# Editing a nanobody against an Aeribacillus YpoC-like protein

The target is a YpoC-like domain-containing protein from Aeribacillus.

Target sequence: MFHLPEQFQNTAFFDEESVYLHPTDFFYYDLQYLAGMVDTRPWEASEQFLPKLFKQWKEIQTEIQRTITKPFKTDRQNMMTGICLYIQLLYWLNEKPVHSLHLDEIKKLDIAPVNIEDRLTFILKKPTQYHAYIQLNELFTETEKLFYKHQAIKKAKQKGASKNSG

Starting nanobody, numbered sequentially along the chain: QVQLVESGGGVVQPGRSLRLSCAASGFTYNLGDEGWYRQAPGKQRELVASILIAIGDTNYADSVKGRFTISRDNSKNTMYLQMNSLKPEDTAVYYCAKERFTPRGQYIYWGQGTQVTVSS

The two are predicted to dock like this:
Amino acid sequence: MFHLPEQFQNTAFFDEESVYLHPTDFFYYDLQYLAGMVDTRPWEASEQFLPKLFKQWKEIQTEIQRTITKPFKTDRQNMMTGICLYIQLLYWLNEKPVHSLHLDEIKKLDIAPVNIEDRLTFILKKPTQYHAYIQLNELFTETEKLFYKHQAIKKAKQKGASKNSG
Amino acid sequence: QVQLVESGGGVVQPGRSLRLSCAASGFTYNLGDEGWYRQAPGKQRELVASILIAIGDTNYADSVKGRFTISRDNSKNTMYLQMNSLKPEDTAVYYCAKERFTPRGQYIYWGQGTQVTVSS
Repeated sequence: MFHLPEQFQNTAFFDEESVYLHPTDFFYYDLQYLAGMVDTRPWEASEQFLPKLFKQWKEIQTEIQRTITKPFKTDRQNMMTGICLYIQLLYWLNEKPVHSLHLDEIKKLDIAPVNIEDRLTFILKKPTQYHAYIQLNELFTETEKLFYKHQAIKKAKQKGASKNSG
Repeated sequence: QVQLVESGGGVVQPGRSLRLSCAASGFTYNLGDEGWYRQAPGKQRELVASILIAIGDTNYADSVKGRFTISRDNSKNTMYLQMNSLKPEDTAVYYCAKERFTPRGQYIYWGQGTQVTVSS
């Protein structure tokens, strides 16, 4: 059952400052871009930005592992944070800003691990199950391999065009 | 700026229907639950219905199952609560809420509430 923490139930959170986007928030650049407010576009410079997201996953992963309770349940906040990061990563790998969190849109992305829709559905339905964490980590690993594979193909095409013997 | 605006509340007789709407302005991405809560005088705020935006899965309090339906229009970023067969015990202020997860923690955005009164 979805249950609000006690400290939030007694406070109205309509303060505009509490909704302000911080540069460390997920989707910061995507939301600013969609609003026409910023020109930074990490999805157009993926070789610079995606490695930072993989590093960020390792930090989240460490926190998830530190907070596992017995019998092997994961912290919901950390899992949801990891899922947000993964969706951002997947869109940026496809050179697109995050414009939707719905699986109907995510499944249209050309570069993705096999069965991405079913795998994300599994994770989102019960994110505190240990197997959801295992699946999320597999998605990050597979997507990192996809990223470097596509980068190597891009570099080979650039160098092949200038160094073909003909 | 994110704002949640509820509408559709009112005074109705038992057995009648109401439809609540929650329009969000200032788009925010939410992977967590979105939903409707209600609070009767002197009672704690309780979950009525929730929907997981990414996959559309719904959940309902036992007291409203079969009578209430939560839905969402993603193109309008608007959430609805269809309330059928209303009873006096459904009388409450109804709030919409959206979860947001950030690296710093979990936050809940609340609307200002809309009164629903079921009486003869």

All structures and binding effects described here are computed predictions rather than measurements.

## Mutant 1

The starting design, our current lead, receives D33T, F101L and G105H. Binder Asp33, in CDR1, rests against target Phe2. In CDR3, Phe101 lies on target Gln77 and Met80, and Gly105 grazes Gln77.

The modelled interaction gets much weaker. No reliable pose emerges, so there are no new contacts to read and no single edit to blame.

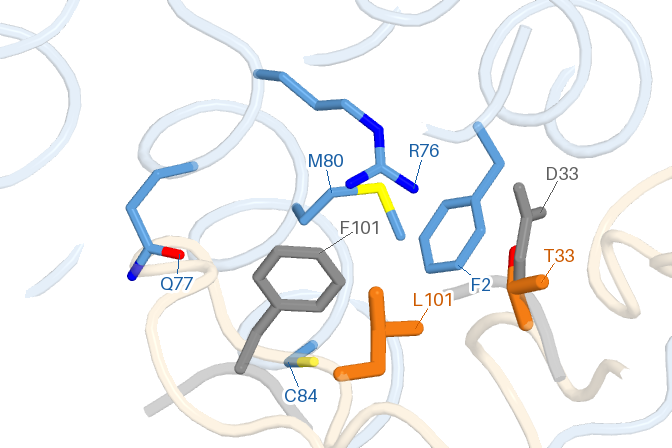
F101L and D33T overlaid on the lead's pose, with old side chains gray, new ones orange, and target residues including Phe2, Gln77 and Met80 blue. Here and below, any dashes link polar atoms that lie close in one sampled model; only those that persist from model to model count as bonds in the text.

## Mutant 2

This mutant combines G32S, D33S, A54G and R100S. Binder Gly32 brushes target Arg76 and Met80, and Asp33 meets target Phe2. Ala54, in CDR2, shares a backbone hydrogen bond with target Leu103, while Arg100 forms a salt bridge with target Asp25.

The set is predicted to weaken binding greatly, leaving the nanobody's placement uncertain. Glycine may make the hydrogen-bonded stretch of CDR2 too flexible, though any of the edits could contribute.

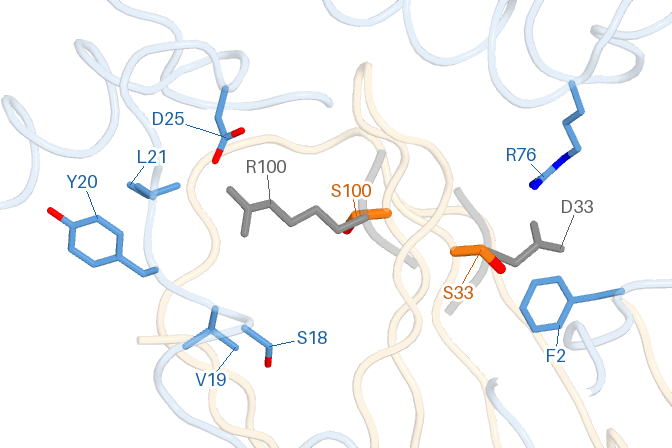
R100S and D33S overlaid on the lead's pose, near target Phe2, Asp25 and Arg76.

## Mutant 3

Next come Y29F, A54L and R100K. Binder Tyr29, in CDR1, sits among target Phe27, Leu31, Val98, His99 and Leu101, and hydrogen-bonds to the Val98 backbone. Ala54 and Arg100 hold target Leu103 and Asp25, respectively.

The combination is computed to be unfavorable. Phe29 stays on its patch, but the pose shifts and Lys100 makes no salt bridge. Leu54 touches target Leu101, while the backbone bonds from binder positions 53 and 54 to target His102 and Leu103 disappear. Leucine may be too bulky to let the two backbones meet.

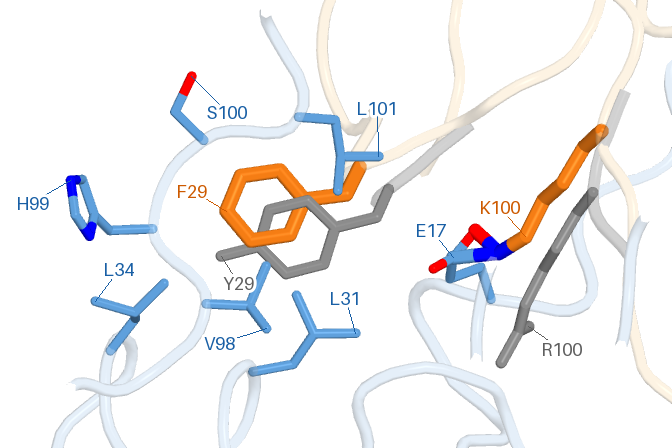
Y29F and R100K, with target Glu17, Leu31, Val98 and Leu101.

## Mutant 4

The edits are Y29L, A54V, G56D and Q106E. Binder Tyr29 and Ala54 bond to the target backbone at Val98 and Leu103. Gly56 has no regular partner, and Gln106, in CDR3, skims target Pro5, Phe8, Arg76 and Gln77.

The modelled interaction gets stronger, and this mutant becomes the current lead. Leu29 covers the patch that tyrosine occupied, suggesting that neither the ring nor its hydroxyl is essential. Val54 keeps the backbone bond and reaches target Leu101 and Leu124. Glu106 pairs with target Arg76, while Asp56 stays free. As the pose shifts, binder Asp57 and Arg100 lose their salt bridges, a cost the gains apparently outweigh.

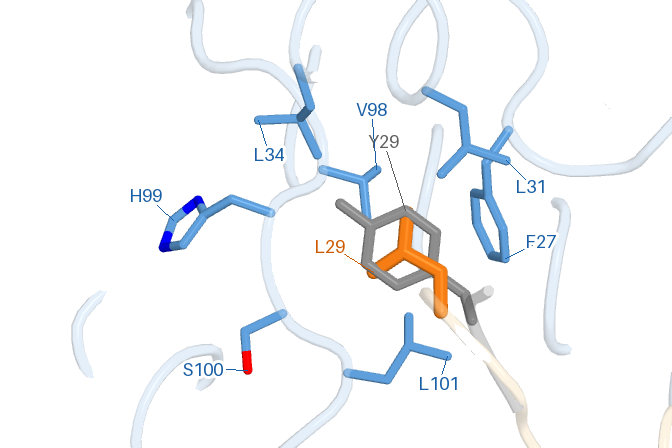
Y29L among target Phe27, Leu31, Val98 and Leu101.

## Mutant 5

The new lead receives L31F, S50A, I55L and D57Q. Binder Leu31 nestles against target Met80, Ile83, Cys84 and Leu101. In CDR2, Ile55 lies on target Leu103, Thr121, Leu124 and Lys125, Asp57 grazes Lys125, and Ser50 has no lasting contact.

These edits are computed to be strongly unfavorable, with no dependable pose. Two well-packed side chains change shape at once, and a rigid ring may not fit where binder Leu31 did.

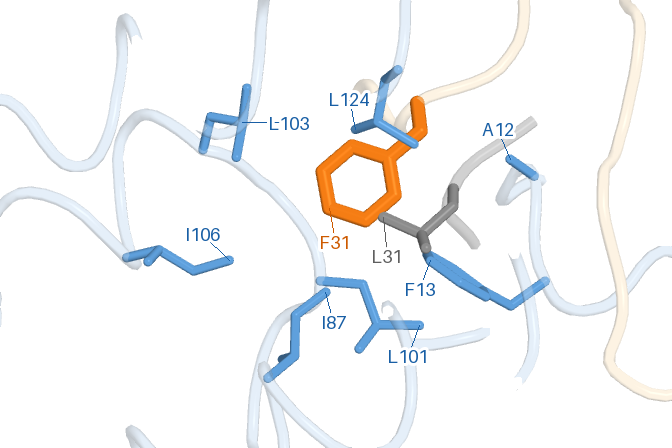
L31F, with target Phe13, Ile87, Leu101 and Leu124.

## Mutant 6

Here the edits are L52I, N59F, G105L and I108N. Binder Leu52 leans on target Leu124, and Gly105 lightly touches target Gln77. Asn59 and Ile108 have no consistent partners in this lead.

Binding is predicted to weaken sharply, and the complex cannot be modelled with confidence. The old contacts explain little, although CDR3 may need a backbone shape at position 105 that glycine adopts most easily.

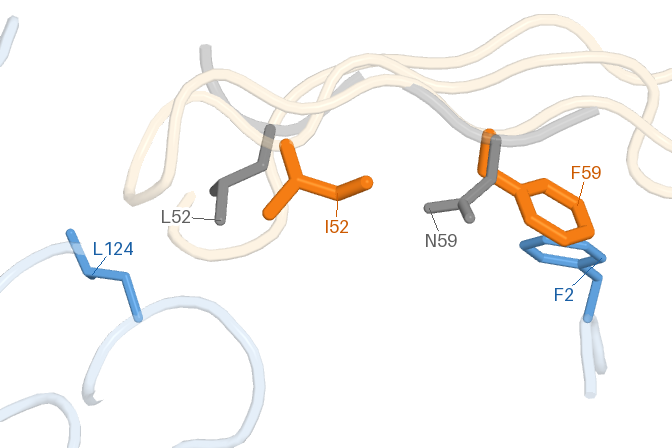
L52I and N59F overlaid on the lead's pose, with target Phe2 and Leu124.

## Mutant 7

R100L, T102G and Y107P all fall in CDR3. The backbone of binder Thr102 hydrogen-bonds to target Gln77, whereas Arg100 and Tyr107 make no stable contact.

The modelled interaction becomes far weaker, with no trustworthy pose. Glycine frees a backbone and proline restricts it, so a reshaped loop is a plausible cause.

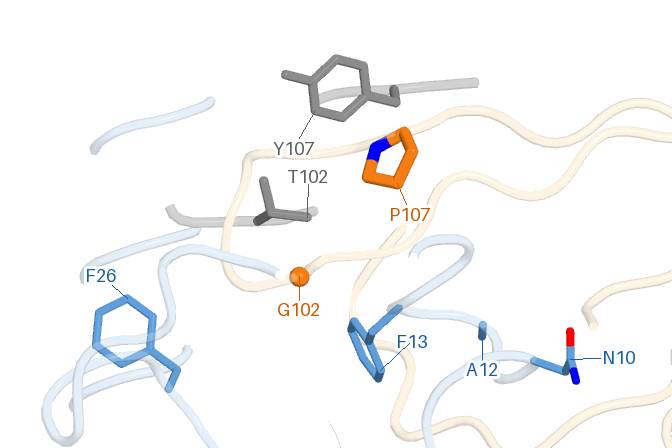
T102G and Y107P, with target Asn10, Ala12, Phe13 and Phe26.

## Mutant 8

This mutant carries L52I, V54A and R100F. Binder Leu52 touches target Leu124. Val54 contacts target Leu101 and Leu124 and bonds to the Leu103 backbone, while Arg100 is unengaged.

The trio is predicted to strengthen binding and is carried forward in the current lead. The edited sites do not explain why: Ile52 only grazes target Leu124 and Lys125, Ala54 keeps just the backbone bond, and Phe100 finds no partner.

The pose shifts, however. Binder Leu31 regains target Ile87, Asp57 pairs with target Lys125, and Ile108 meets target Leu4, although Glu106 loses its salt bridge. Less packing at one spot may let the whole interface settle better.

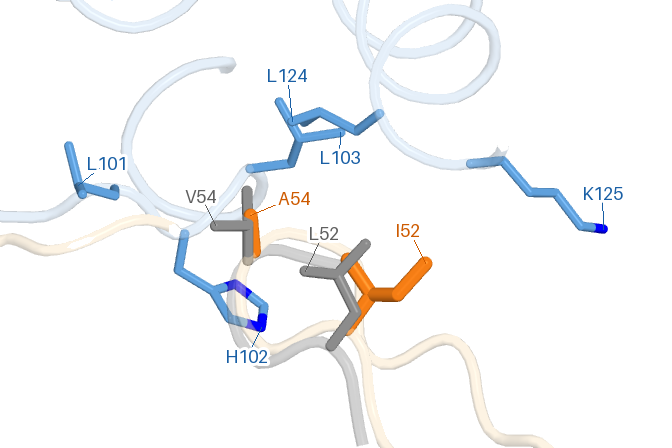
V54A and L52I beside target Leu101, Leu103, Leu124 and Lys125.

## Mutant 9

Now L31F, E34H, F101S and T102I are applied. Binder Leu31 occupies the hydrophobic patch around target Cys84, and Glu34 has no steady partner. Phe101 lies against target Arg76 and Met80, and Thr102 bonds to target Gln77.

The result is computed to be highly unfavorable, and no clear pose forms. Serine offers little of phenylalanine's packing surface, and L31F is again a suspect, but their effects cannot be separated.

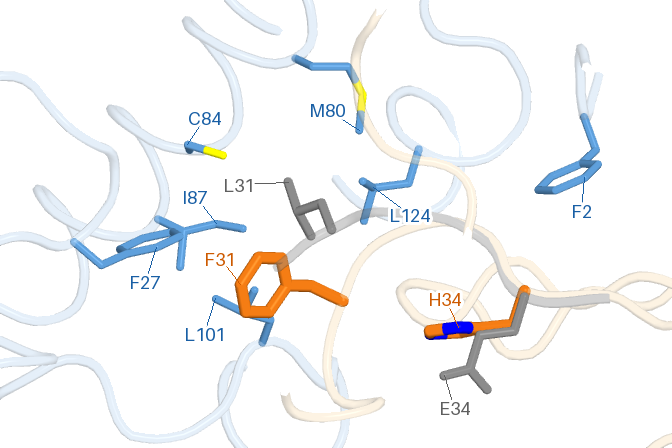
L31F and E34H overlaid on the lead's pose, near target Phe2, Met80, Cys84 and Ile87.

## Mutant 10

The lead receives G26Y, T102V, G105H and Y107S. Binder Thr102 bonds to target Gln77 and Gly105 brushes it, while Gly26 and Tyr107 lack regular contacts.

The modelled interaction gets weaker. In a shifted pose, Val102 loses the hydrogen bond and meets target Phe13, and the other new residues stay unengaged. Binder Tyr37 and Ile108 leave target Leu4. Fresh contacts with target Ala12, Phe13 and Arg76 apparently do not compensate.

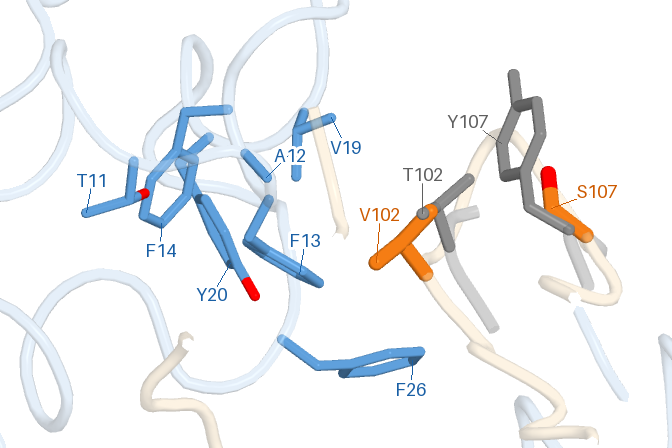
T102V and Y107S, with target Ala12, Phe13 and Phe26.

## Mutant 11

The edits are L31I, D56T and D57T. Binder Leu31 contacts target Met80, Ile83, Cys84, Ile87 and Leu101. Asp56 sits near the similarly charged target Asp104, and Asp57 pairs with target Lys125.

Together they are predicted to weaken binding. Ile31 gains target Leu124 but loses Ile83 and Ile87, perhaps because it branches closer to the backbone than leucine. Thr57 cannot form the salt bridge. These losses seem to outweigh both the relief of repulsion at position 56 and a new bridge from binder Asp33 to target Arg76.

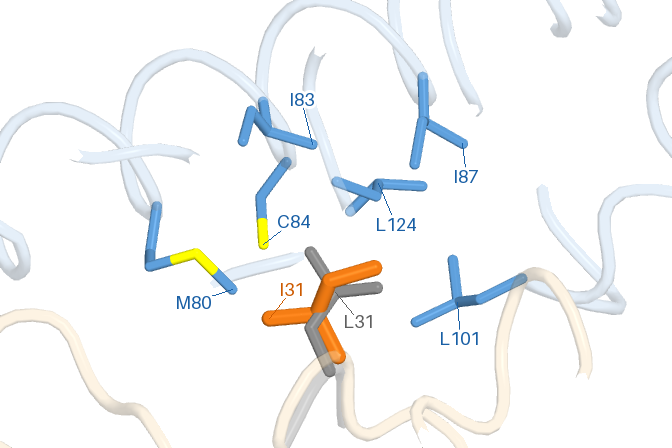
L31I among target Met80, Ile83, Cys84, Ile87 and Leu124.

## Mutant 12

This mutant brings together G26I, D33F, I55M and Y107G. Binder Asp33 touches target Phe2, and Ile55 fits against target Leu103, Thr121, Leu124 and Lys125. Gly26 and Tyr107 have no persistent partners.

The modelled interaction weakens greatly, and the pose is unresolved. Flexible methionine may be a poor substitute for compact isoleucine, though the other edits could matter as much.

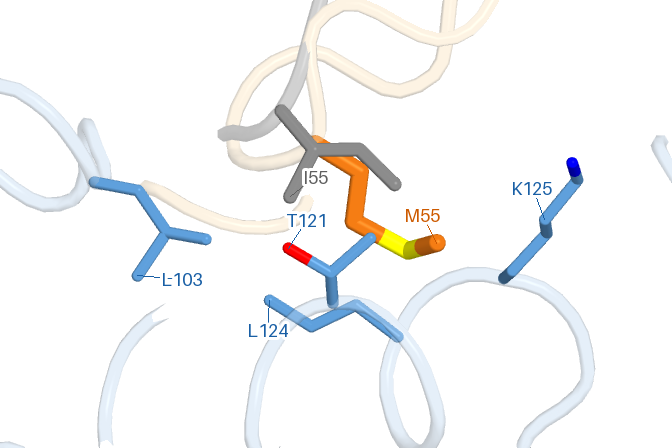
I55M overlaid on the lead's pose, beside target Leu103, Thr121, Leu124 and Lys125.

## Mutant 13

Next are S50E, D57N and F101V. In this lead, binder Ser50 touches target Phe2, Asp57 pairs with target Lys125, and Phe101 covers target Arg76 and Met80.

The set is computed to be very unfavorable and yields no credible pose. Possible causes include a new charge beside a nonpolar ring, a neutralized salt bridge partner and a shorter reach toward target Met80.

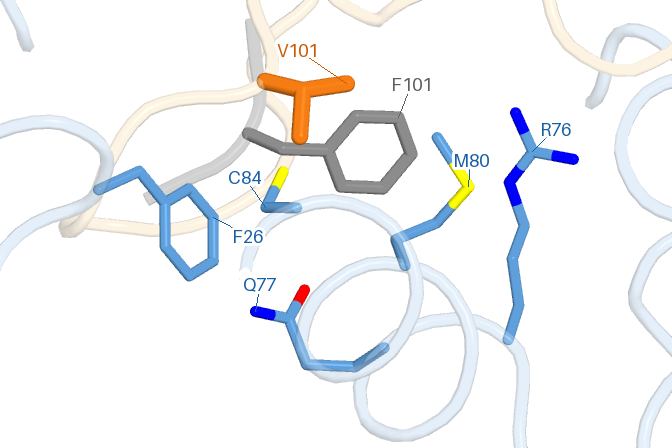
F101V overlaid on the lead's pose, near target Arg76, Gln77 and Met80.

## Mutant 14

The lead takes I53L, F101D and I108Q. The backbone of binder Ile53 bonds to target His102, Phe101 rests on target Arg76 and Met80, and Ile108 meets target Leu4.

A large weakening of binding is predicted. Asp101 forms a salt bridge with target Arg76 and still touches Met80, but the pose moves. Leu53 loses the backbone bond, and both Gln108 and binder Tyr37 are off target Leu4. One new charge pair seems unable to replace the lost packing and hydrogen bond.

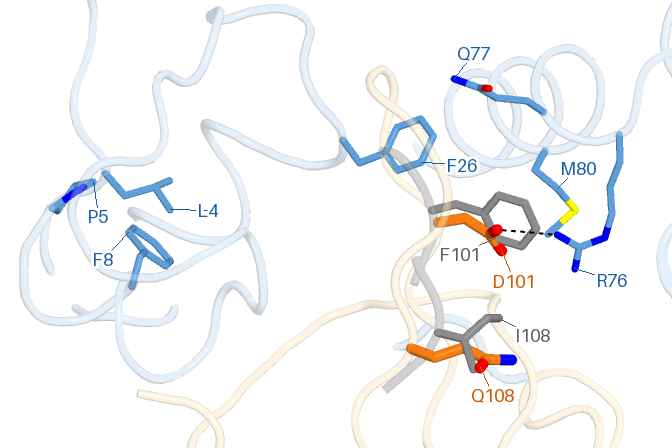
F101D and I108Q, with target Leu4, Phe8, Arg76 and Met80.

## Mutant 15

The edits here are N30F, A54V, D57L and R104K. Binder Asn30 grazes target Leu101, and Ala54 bonds to target Leu103. Asp57 and Arg104 form salt bridges with target Lys125 and Asp25, respectively.

The modelled interaction gets much weaker. Val54 adds packing and Phe30 still only grazes, but both salt bridges vanish: Leu57 has no charge, and Lys104 may lack arginine's reach and geometry. The shifted pose also sheds contacts with target Ile87, Leu4 and Phe8, which probably adds to the cost.

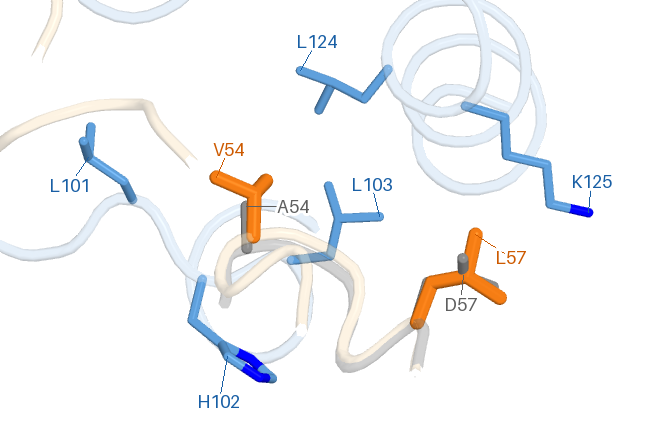
A54V and D57L beside target Leu101, Leu103, Leu124 and Lys125.

## Mutant 16

This mutant has I55N, E99V and R104H. Binder Ile55 lies on the patch around target Leu103 and Leu124. Glu99 pairs with target Arg76, and Arg104 with target Asp25.

The edits are predicted to weaken binding severely, with no reliable placement. A likely reason is that a polar amide lands on a largely nonpolar surface just as CDR3 gives up two complementary charges.

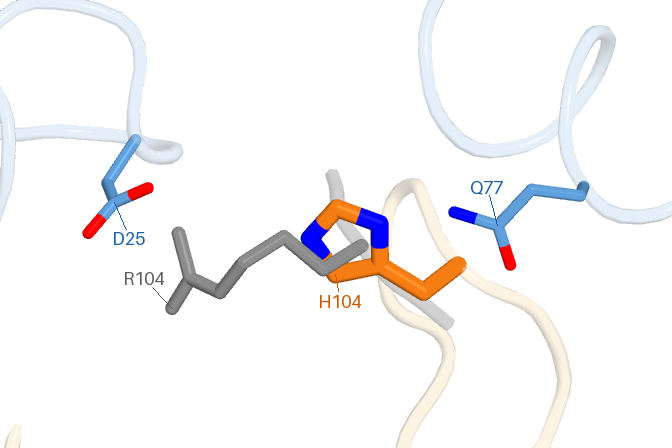
R104H overlaid on the lead's pose, near target Asp25 and Gln77.

## Mutant 17

L29Y, I52L and A54V each restore an earlier residue. Binder Leu29 covers target Phe27, Leu31 and Val98 through Leu101. Ile52 skims target Leu124 and Lys125, and Ala54 bonds to target Leu103.

The combination is computed to be strongly unfavorable. The pose shifts, with Tyr29 moving onto target Phe8 and Phe13. Leu52 and Val54 press on target Leu124, and binder Glu106 regains target Arg76, but contacts with target Ile87 and Leu4 are lost. Each restored residue belonged to a previous lead, so its value seems to depend on the rest of the sequence.

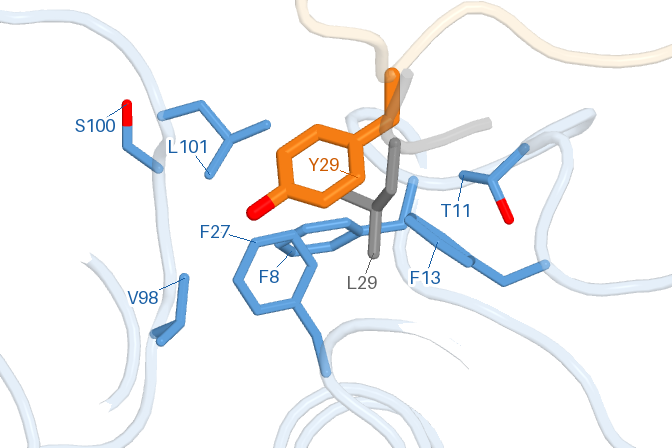
L29Y with the lead overlaid on the new pose, near target Phe8, Phe13, Phe27 and Leu101.

## Mutant 18

The current lead receives L29Y, I52L and A54V together with P103R. Binder Leu29, Ile52 and Ala54 start from the contacts just described, and Pro103, in CDR3, rests on target Asp25 and Phe26.

The modelled interaction is far weaker than the lead's. Tyr29 recovers its bond to target Val98, Leu52 and Val54 touch target Leu124, and Arg103 bonds to the backbone of target Thr24. Yet the shifted pose again loses contacts with target Ile87 and Leu4, suggesting that this packing matters more than the added hydrogen bonds.

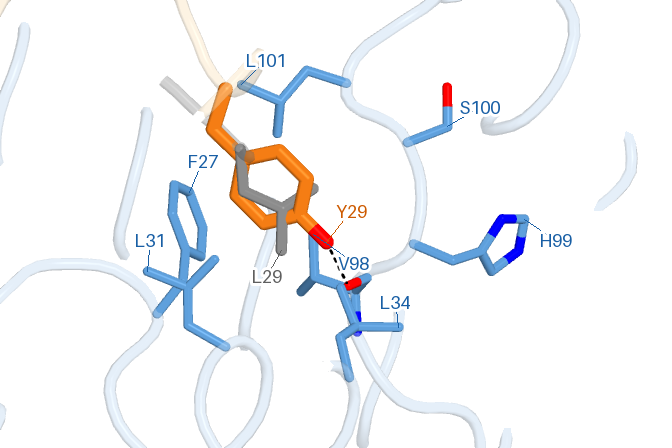
L29Y among target Phe27, Leu31, Val98 and His99.

## What this target wants from a binder

The best design is mutant 8, predicted to bind much more strongly than the start. It carries Y29L, L52I, G56D, R100F and Q106E, none of which was tested alone.

Final sequence: QVQLVESGGGVVQPGRSLRLSCAASGFTLNLGDEGWYRQAPGKQRELVASIIIAIDDTNYADSVKGRFTISRDNSKNTMYLQMNSLKPEDTAVYYCAKEFFTPRGEYIYWGQGTQVTVSS

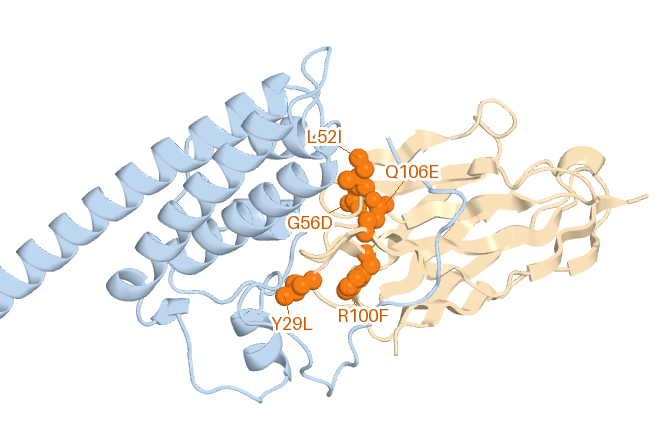
The final complex, with the target pale blue, the binder pale orange and side chains that differ from the start as orange spheres.

The predictions favor closely fitted hydrophobic side chains. In CDR1, that means Leu29 on the patch around target Phe27 and Val98, and Leu31 against the helix bearing target Met80, Ile83, Cys84 and Ile87. In CDR2, they favor a small Ala54, backbone bonds to target His102 and Leu103, Ile55 against target Leu124, and an acidic Asp57 facing target Lys125.

In CDR3, the preferred arrangement has aromatic Phe101 on target Arg76 and Met80, the Thr102 backbone bonded to target Gln77, and Pro103 on target Phe26. Glu99 and Arg104 complement the charges of target Arg76 and Asp25. Binder Tyr37, Leu47, Ile108 and Trp110 cover the nonpolar target residues Phe2, Leu4 and Phe8.

Because the edits come in groups, the cautions are inferences. The predictions disfavor reshaping binder positions 31, 55 and 101, replacing Gly105, and disturbing the charged residues at 57, 99 and 104. They also argue against gaining a local contact at the price of a shift that loosens the packing on target Ile87 and Leu4.